Designing a nanobody against a Rickettsia integrase DNA-binding protein

A methionine sits on a helix of the integrase DNA-binding domain-containing protein from Rickettsia felis, among leucines and charged side chains. This surface is the target for a 126-residue nanobody. The structures here are computed, so every effect on binding is a prediction rather than a measurement.

Target sequence: MRKQPLYFNFTKNNLLKIEPPREKRTLYKDTKEKGLVLIVSYGGSKTFYLAQMVKDEYKRIKLGRFPDLPVEEARLMSTPVEK

Starting nanobody: EVQLVESGGGLVQPGGSLRLSCAASGRTSSIFVMAWFRQAPGQEREFVAGILWEIGKTLYADSVRGRFTNSRDNSKNTLYLQMNSLRAEDTAVYYCAARLDSDDYGSFLSPRGYYWGQGTLVTVSS

Numbering is sequential along each chain. Residues belong to the nanobody unless marked as the target's. Each round modifies the baseline, the best design so far.

Round 1. In CDR2, Ile55 rests against target Ile61; in CDR3, Asp104 grazes target Arg65. What follows from swapping isoleucine 55 to valine and aspartate 104 to glutamate?

Prediction: The pair should be harmless, but is not kept. Val55 meets target Val54 and Ile61, Glu104 still grazes the arginine, and Leu52 gains target Leu63 and Met77. Both swaps preserve the side chain's character.

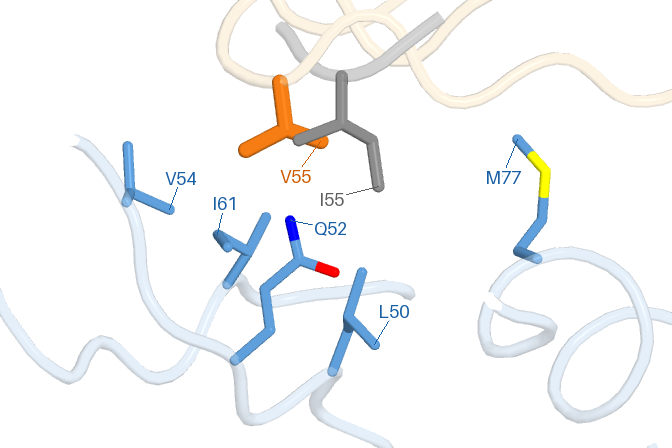
Isoleucine 55 to valine near target Val54 and Ile61, with the old side chain gray, the new one orange and target residues blue. Here and below, any dashes link polar atoms that lie close in one sampled model; the text goes by what most predictions agree on, which may be fewer bonds.

Round 2. Asp101 in CDR3 has no steady partner. What if aspartate 101 to arginine accompanies aspartate 104 to glutamate, beside target Arg65?

Prediction: Expected affinity hardly changes, and the baseline stays. Glu104 forms a salt bridge with target Arg65, while Arg101 finds no lasting contact. An added charge pair need not pay off.

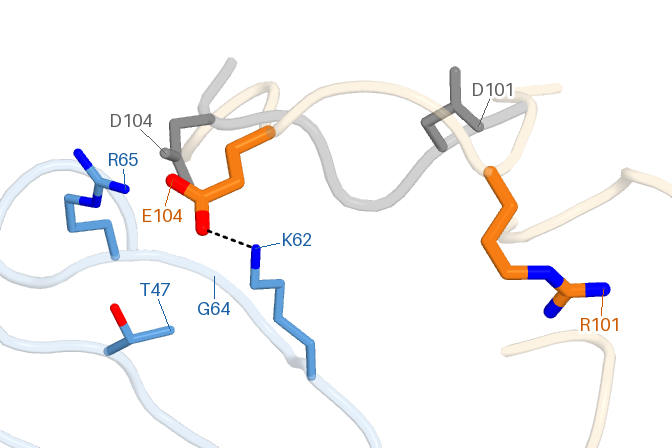
Aspartate 101 to arginine and aspartate 104 to glutamate, near target Lys62 and Arg65.

Round 3. Phe32 in CDR1 leans on target Leu63, and Gly106 in CDR3 skims target Asp68 and Leu69. How do phenylalanine 32 to asparagine and glycine 106 to threonine fare?

Prediction: The modelled interface deteriorates. Asn32 hydrogen-bonds to the backbone of target Lys62, and Thr106 meets target Asp68. These contacts do not explain the loss, though threonine may strain the loop.

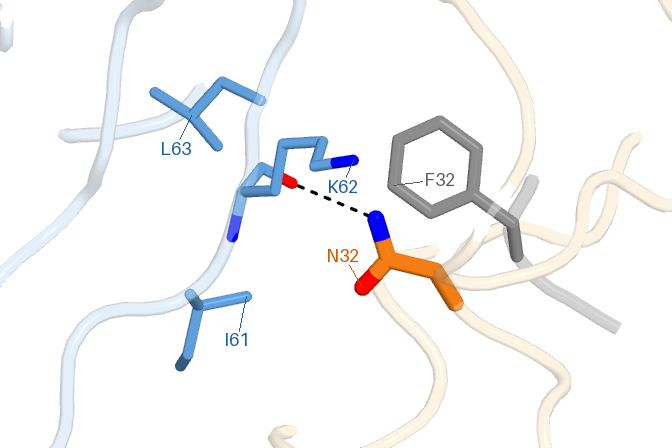
Phenylalanine 32 to asparagine, near target Lys62 and Leu63.

Round 4. Leu59 in CDR2 touches target Leu76. Phe108 in CDR3 lies against target Leu69 and Met77, with a backbone hydrogen bond to target Glu73. What about leucine 59 to lysine with phenylalanine 108 to leucine?

Prediction: Binding is predicted to weaken greatly. No reliable pose emerges, but adding charge and removing a ring plausibly spoils hydrophobic packing.

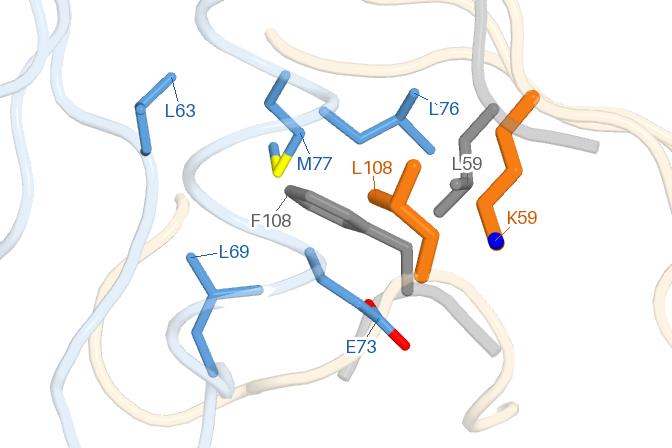
Leucine 59 to lysine and phenylalanine 108 to leucine, near target Leu69, Leu76 and Met77.

Round 5. Next to Gly106, Ser107 hydrogen-bonds to target Glu73 and, backbone to backbone, to target Asp68. What do glycine 106 to proline and serine 107 to asparagine do?

Prediction: They are predicted to destabilize the complex severely, leaving its geometry uncertain. A stiffer backbone or longer side chain could misalign those bonds.

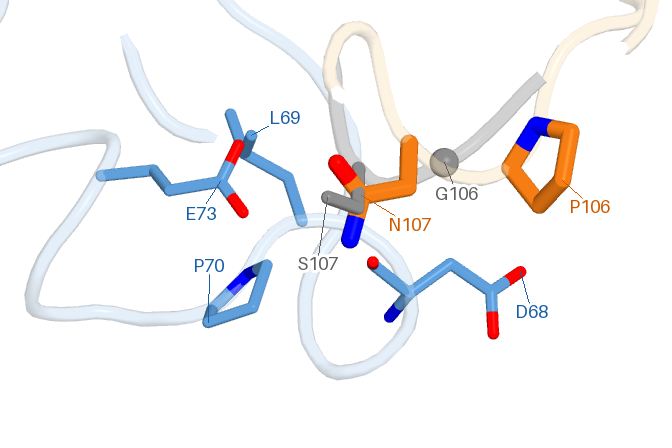
Glycine 106 to proline and serine 107 to asparagine, overlaid on the baseline pose near target Asp68 and Glu73.

Round 6. Phe32 contacts target Leu63, and Ser107 bonds to target Asp68 and Glu73. How about phenylalanine 32 to serine with serine 107 to aspartate?

Prediction: The pair is expected to reduce affinity sharply. The nanobody cannot be placed confidently; repulsion between Asp107 and the target's acidic residues is one possible cause.

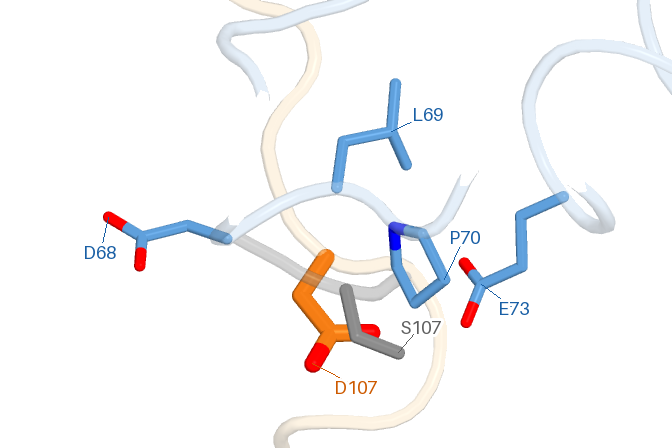
Serine 107 to aspartate, overlaid on the baseline pose near target Asp68 and Glu73.

Round 7. Ser102 in CDR3 touches target Lys62, while Gly106 brushes target Asp68 and Leu69. What comes of serine 102 to asparagine and glycine 106 to lysine?

Prediction: The swaps are predicted to be harmful, and yield no dependable pose. Lysine might suit the nearby acid in charge yet be too bulky.

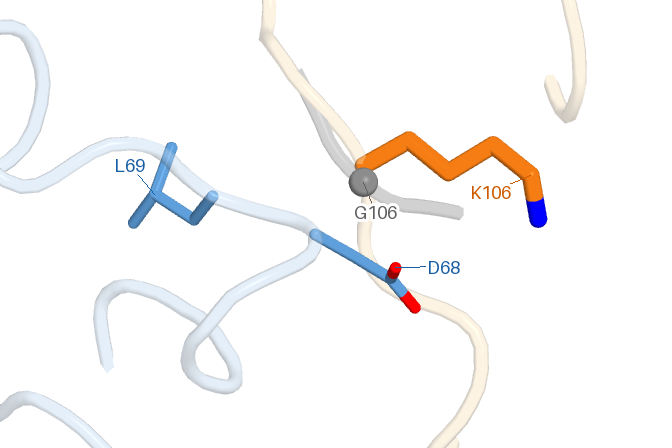
Glycine 106 to lysine, near target Asp68 and Leu69.

Round 8. Phe108 covers target Leu69 and Met77, and its neighbour Leu109 just reaches target Glu73. What happens with phenylalanine 108 to glycine and leucine 109 to tyrosine?

Prediction: The modelled interface deteriorates badly, and its contacts become uncertain. Removing the ring probably leaves the hydrophobic patch uncovered.

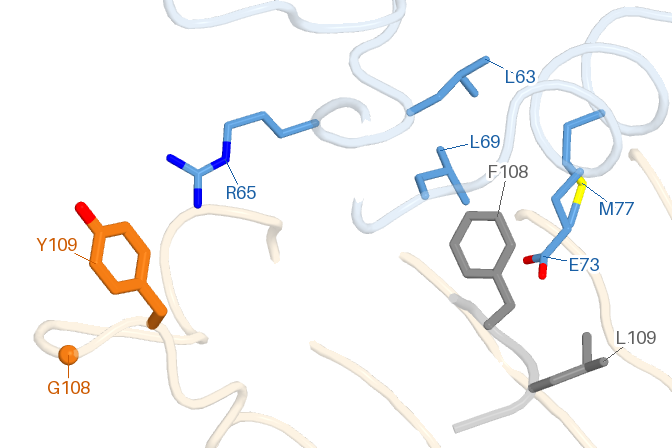
Phenylalanine 108 to glycine and leucine 109 to tyrosine, overlaid on the baseline pose near target Leu69, Glu73 and Met77.

Round 9. Gly106 and Ser107 run along target Asp68, Leu69 and Glu73. How do glycine 106 to lysine and serine 107 to tyrosine affect binding?

Prediction: They are expected to weaken it greatly. No clear pose results, perhaps because large side chains crowd this close approach.

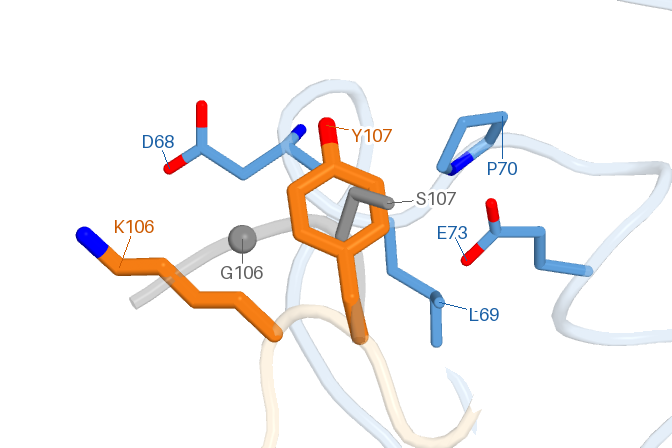
Glycine 106 to lysine and serine 107 to tyrosine, near target Asp68, Pro70 and Glu73.

Round 10. Leu59 meets target Leu76, and Ser102 meets target Lys62. What of leucine 59 to methionine with serine 102 to histidine?

Prediction: The pair is predicted to be harmless, and the starting design remains the baseline. Met59 spans target Glu73, Leu76 and Met77, but His102 has no steady partner and Lys57 loses target Met77. Gains and losses may cancel.

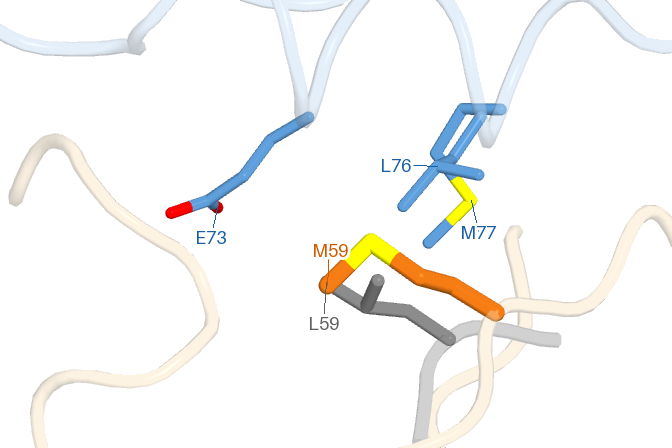
Leucine 59 to methionine, near target Glu73, Leu76 and Met77.

Round 11. Phe32 rests on target Leu63, while Asp101 lacks a stable contact. What results from phenylalanine 32 to proline and aspartate 101 to arginine?

Prediction: Binding is predicted to strengthen greatly, and this becomes the baseline. Pro32 only grazes target Lys62, but Arg101 and Asp103 make backbone hydrogen bonds with that lysine, and Leu52 meets target Leu63 and Met77. Arg101 made no such bond in round 2, so proline may help CDR3 settle, though neither swap is tested alone.

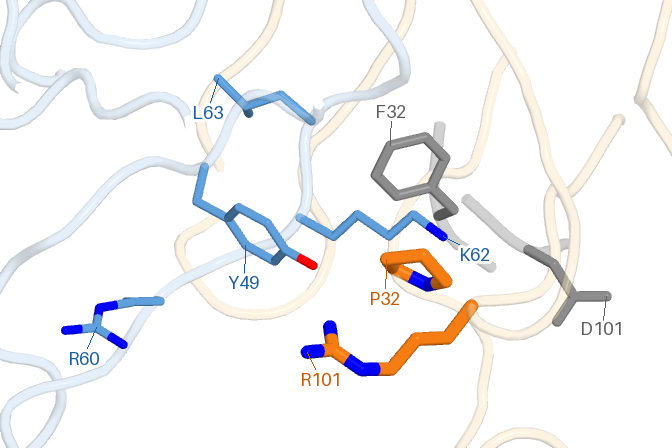
Phenylalanine 32 to proline and aspartate 101 to arginine, near target Lys62 and Leu63.

Round 12. Lys57 in CDR2 lies along target Met77 and Val81 and hydrogen-bonds to target Thr79. Gly106 now skims target Arg65, Asp68 and Leu69. How do lysine 57 to leucine and glycine 106 to serine fare?

Prediction: Expected affinity falls steeply, with no trustworthy pose. Leucine lacks lysine's reach and polar tip, and even serine may crowd position 106.

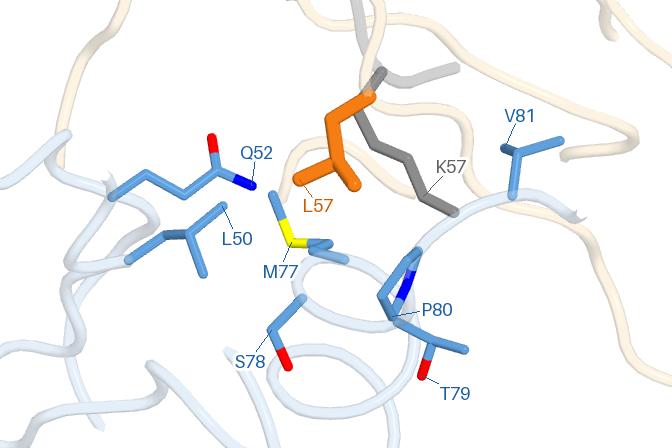
Lysine 57 to leucine, near target Met77, Thr79 and Val81.

Round 13. Gly106 brushes target Asp68, and Phe108 now contacts target Leu63, Leu69, Glu73 and Met77. What about glycine 106 to leucine with phenylalanine 108 to leucine?

Prediction: The swaps are predicted to be very harmful. Placement is uncertain, but leucine may be too large at 106 and too small at 108.

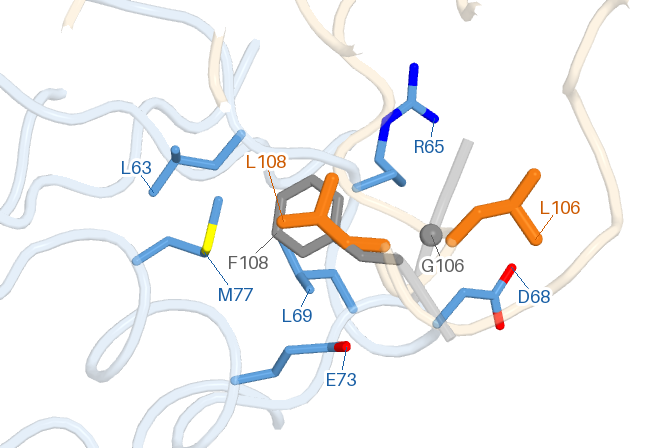
Glycine 106 to leucine and phenylalanine 108 to leucine, overlaid on the baseline pose near target Asp68, Leu69 and Met77.

Round 14. Asp104 now forms a salt bridge with target Arg65, while Phe108 covers the patch around target Met77. What do aspartate 104 to threonine and phenylalanine 108 to valine do?

Prediction: They are predicted to destabilize the complex greatly. No convincing pose remains, plausibly because both the charge pair and the ring are gone.

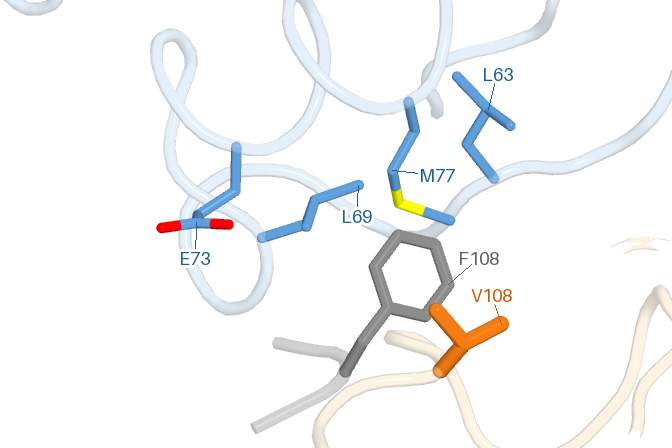
Phenylalanine 108 to valine, near target Leu63, Leu69 and Met77.

Round 15. Pro32 lightly touches target Lys62, as Gly106 does target Arg65, Asp68 and Leu69. What follows from proline 32 to phenylalanine and glycine 106 to phenylalanine?

Prediction: The modelled interface deteriorates sharply and has no reliable arrangement. The reversion may undo the gain of round 11, and a ring at 106 may not fit.

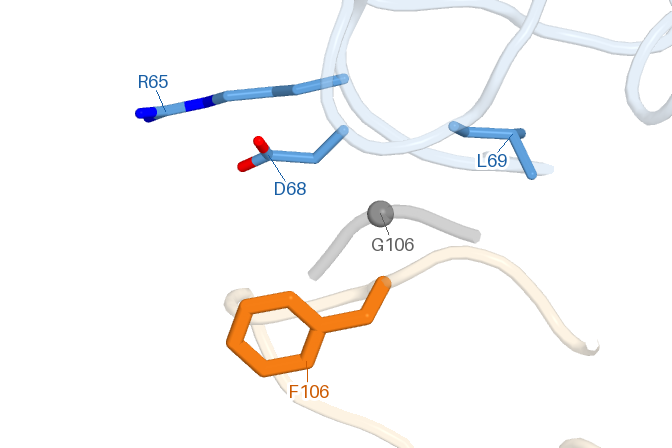
Glycine 106 to phenylalanine, near target Arg65, Asp68 and Leu69.

Round 16. Ile55 sits against target Val54 and Ile61, and Leu109 grazes target Glu73. What happens with isoleucine 55 to valine and leucine 109 to tyrosine?

Prediction: The pair is expected to enhance affinity and joins the baseline. Val55 shifts to target Gln52, and Tyr109 lies against target Glu73. The broad ring may add useful packing now that Phe108 is present, unlike in round 8, but the credit cannot be divided between the swaps.

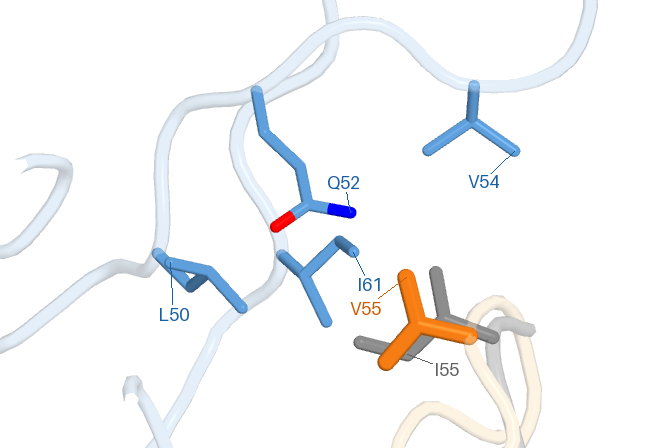
Isoleucine 55 to valine, near target Gln52, Val54 and Ile61.

Round 17. Leu59 contacts target Leu76 and Met77, and Asp103 has a backbone hydrogen bond with target Lys62. How do leucine 59 to arginine and aspartate 103 to asparagine fare?

Prediction: Binding is predicted to weaken greatly. Both positions keep their contacts, but Lys57 loses its bond to target Thr79. Positive charge may sit poorly on this hydrophobic stretch of helix, consistent with round 4.

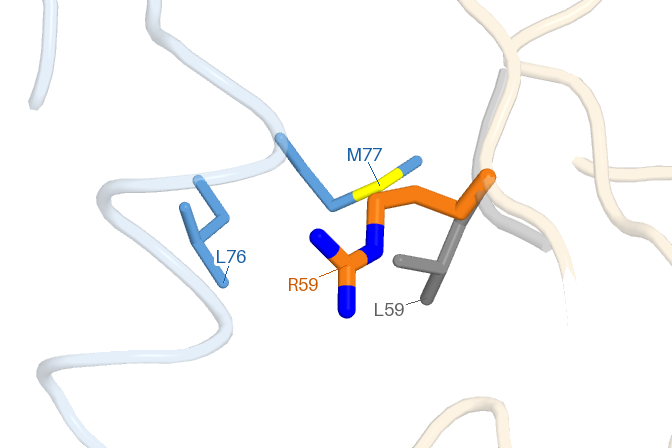
Leucine 59 to arginine, near target Leu76 and Met77.

The best design comes from round 16 and carries Pro32, Val55, Arg101 and Tyr109. It is predicted to bind far better than the start, with moderate confidence in the modelled interface.

Final nanobody: EVQLVESGGGLVQPGGSLRLSCAASGRTSSIPVMAWFRQAPGQEREFVAGILWEVGKTLYADSVRGRFTNSRDNSKNTLYLQMNSLRAEDTAVYYCAARLRSDDYGSFYSPRGYYWGQGTLVTVSS

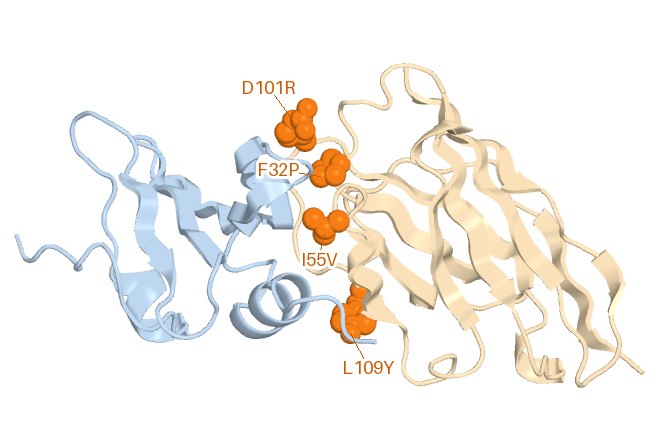
The final complex, with the target pale blue, the nanobody pale orange and side chains that differ from the start as orange spheres.

The predictions favor hydrophobic cover for target Leu63, Leu69, Leu76 and Met77, supplied by Phe108, Leu52, and leucine or methionine at 59. Polar contacts surround this patch: Glu54 pairs with target Lys59, an acid at 104 with target Arg65, Lys57 with target Thr79, and the small Ser107 with target Asp68 and Glu73. Arg101, Asp103 and Tyr105 hold the target strand from Lys62 to Arg65 through backbone hydrogen bonds. The favored additions are Pro32 with Arg101, and Val55 with Tyr109.

Because every swap comes in a pair, rules for single positions remain inferences. Within that limit, the predictions favor keeping glycine at 106 and avoiding a larger residue at 107, a smaller one at 108, or positive charge at 59.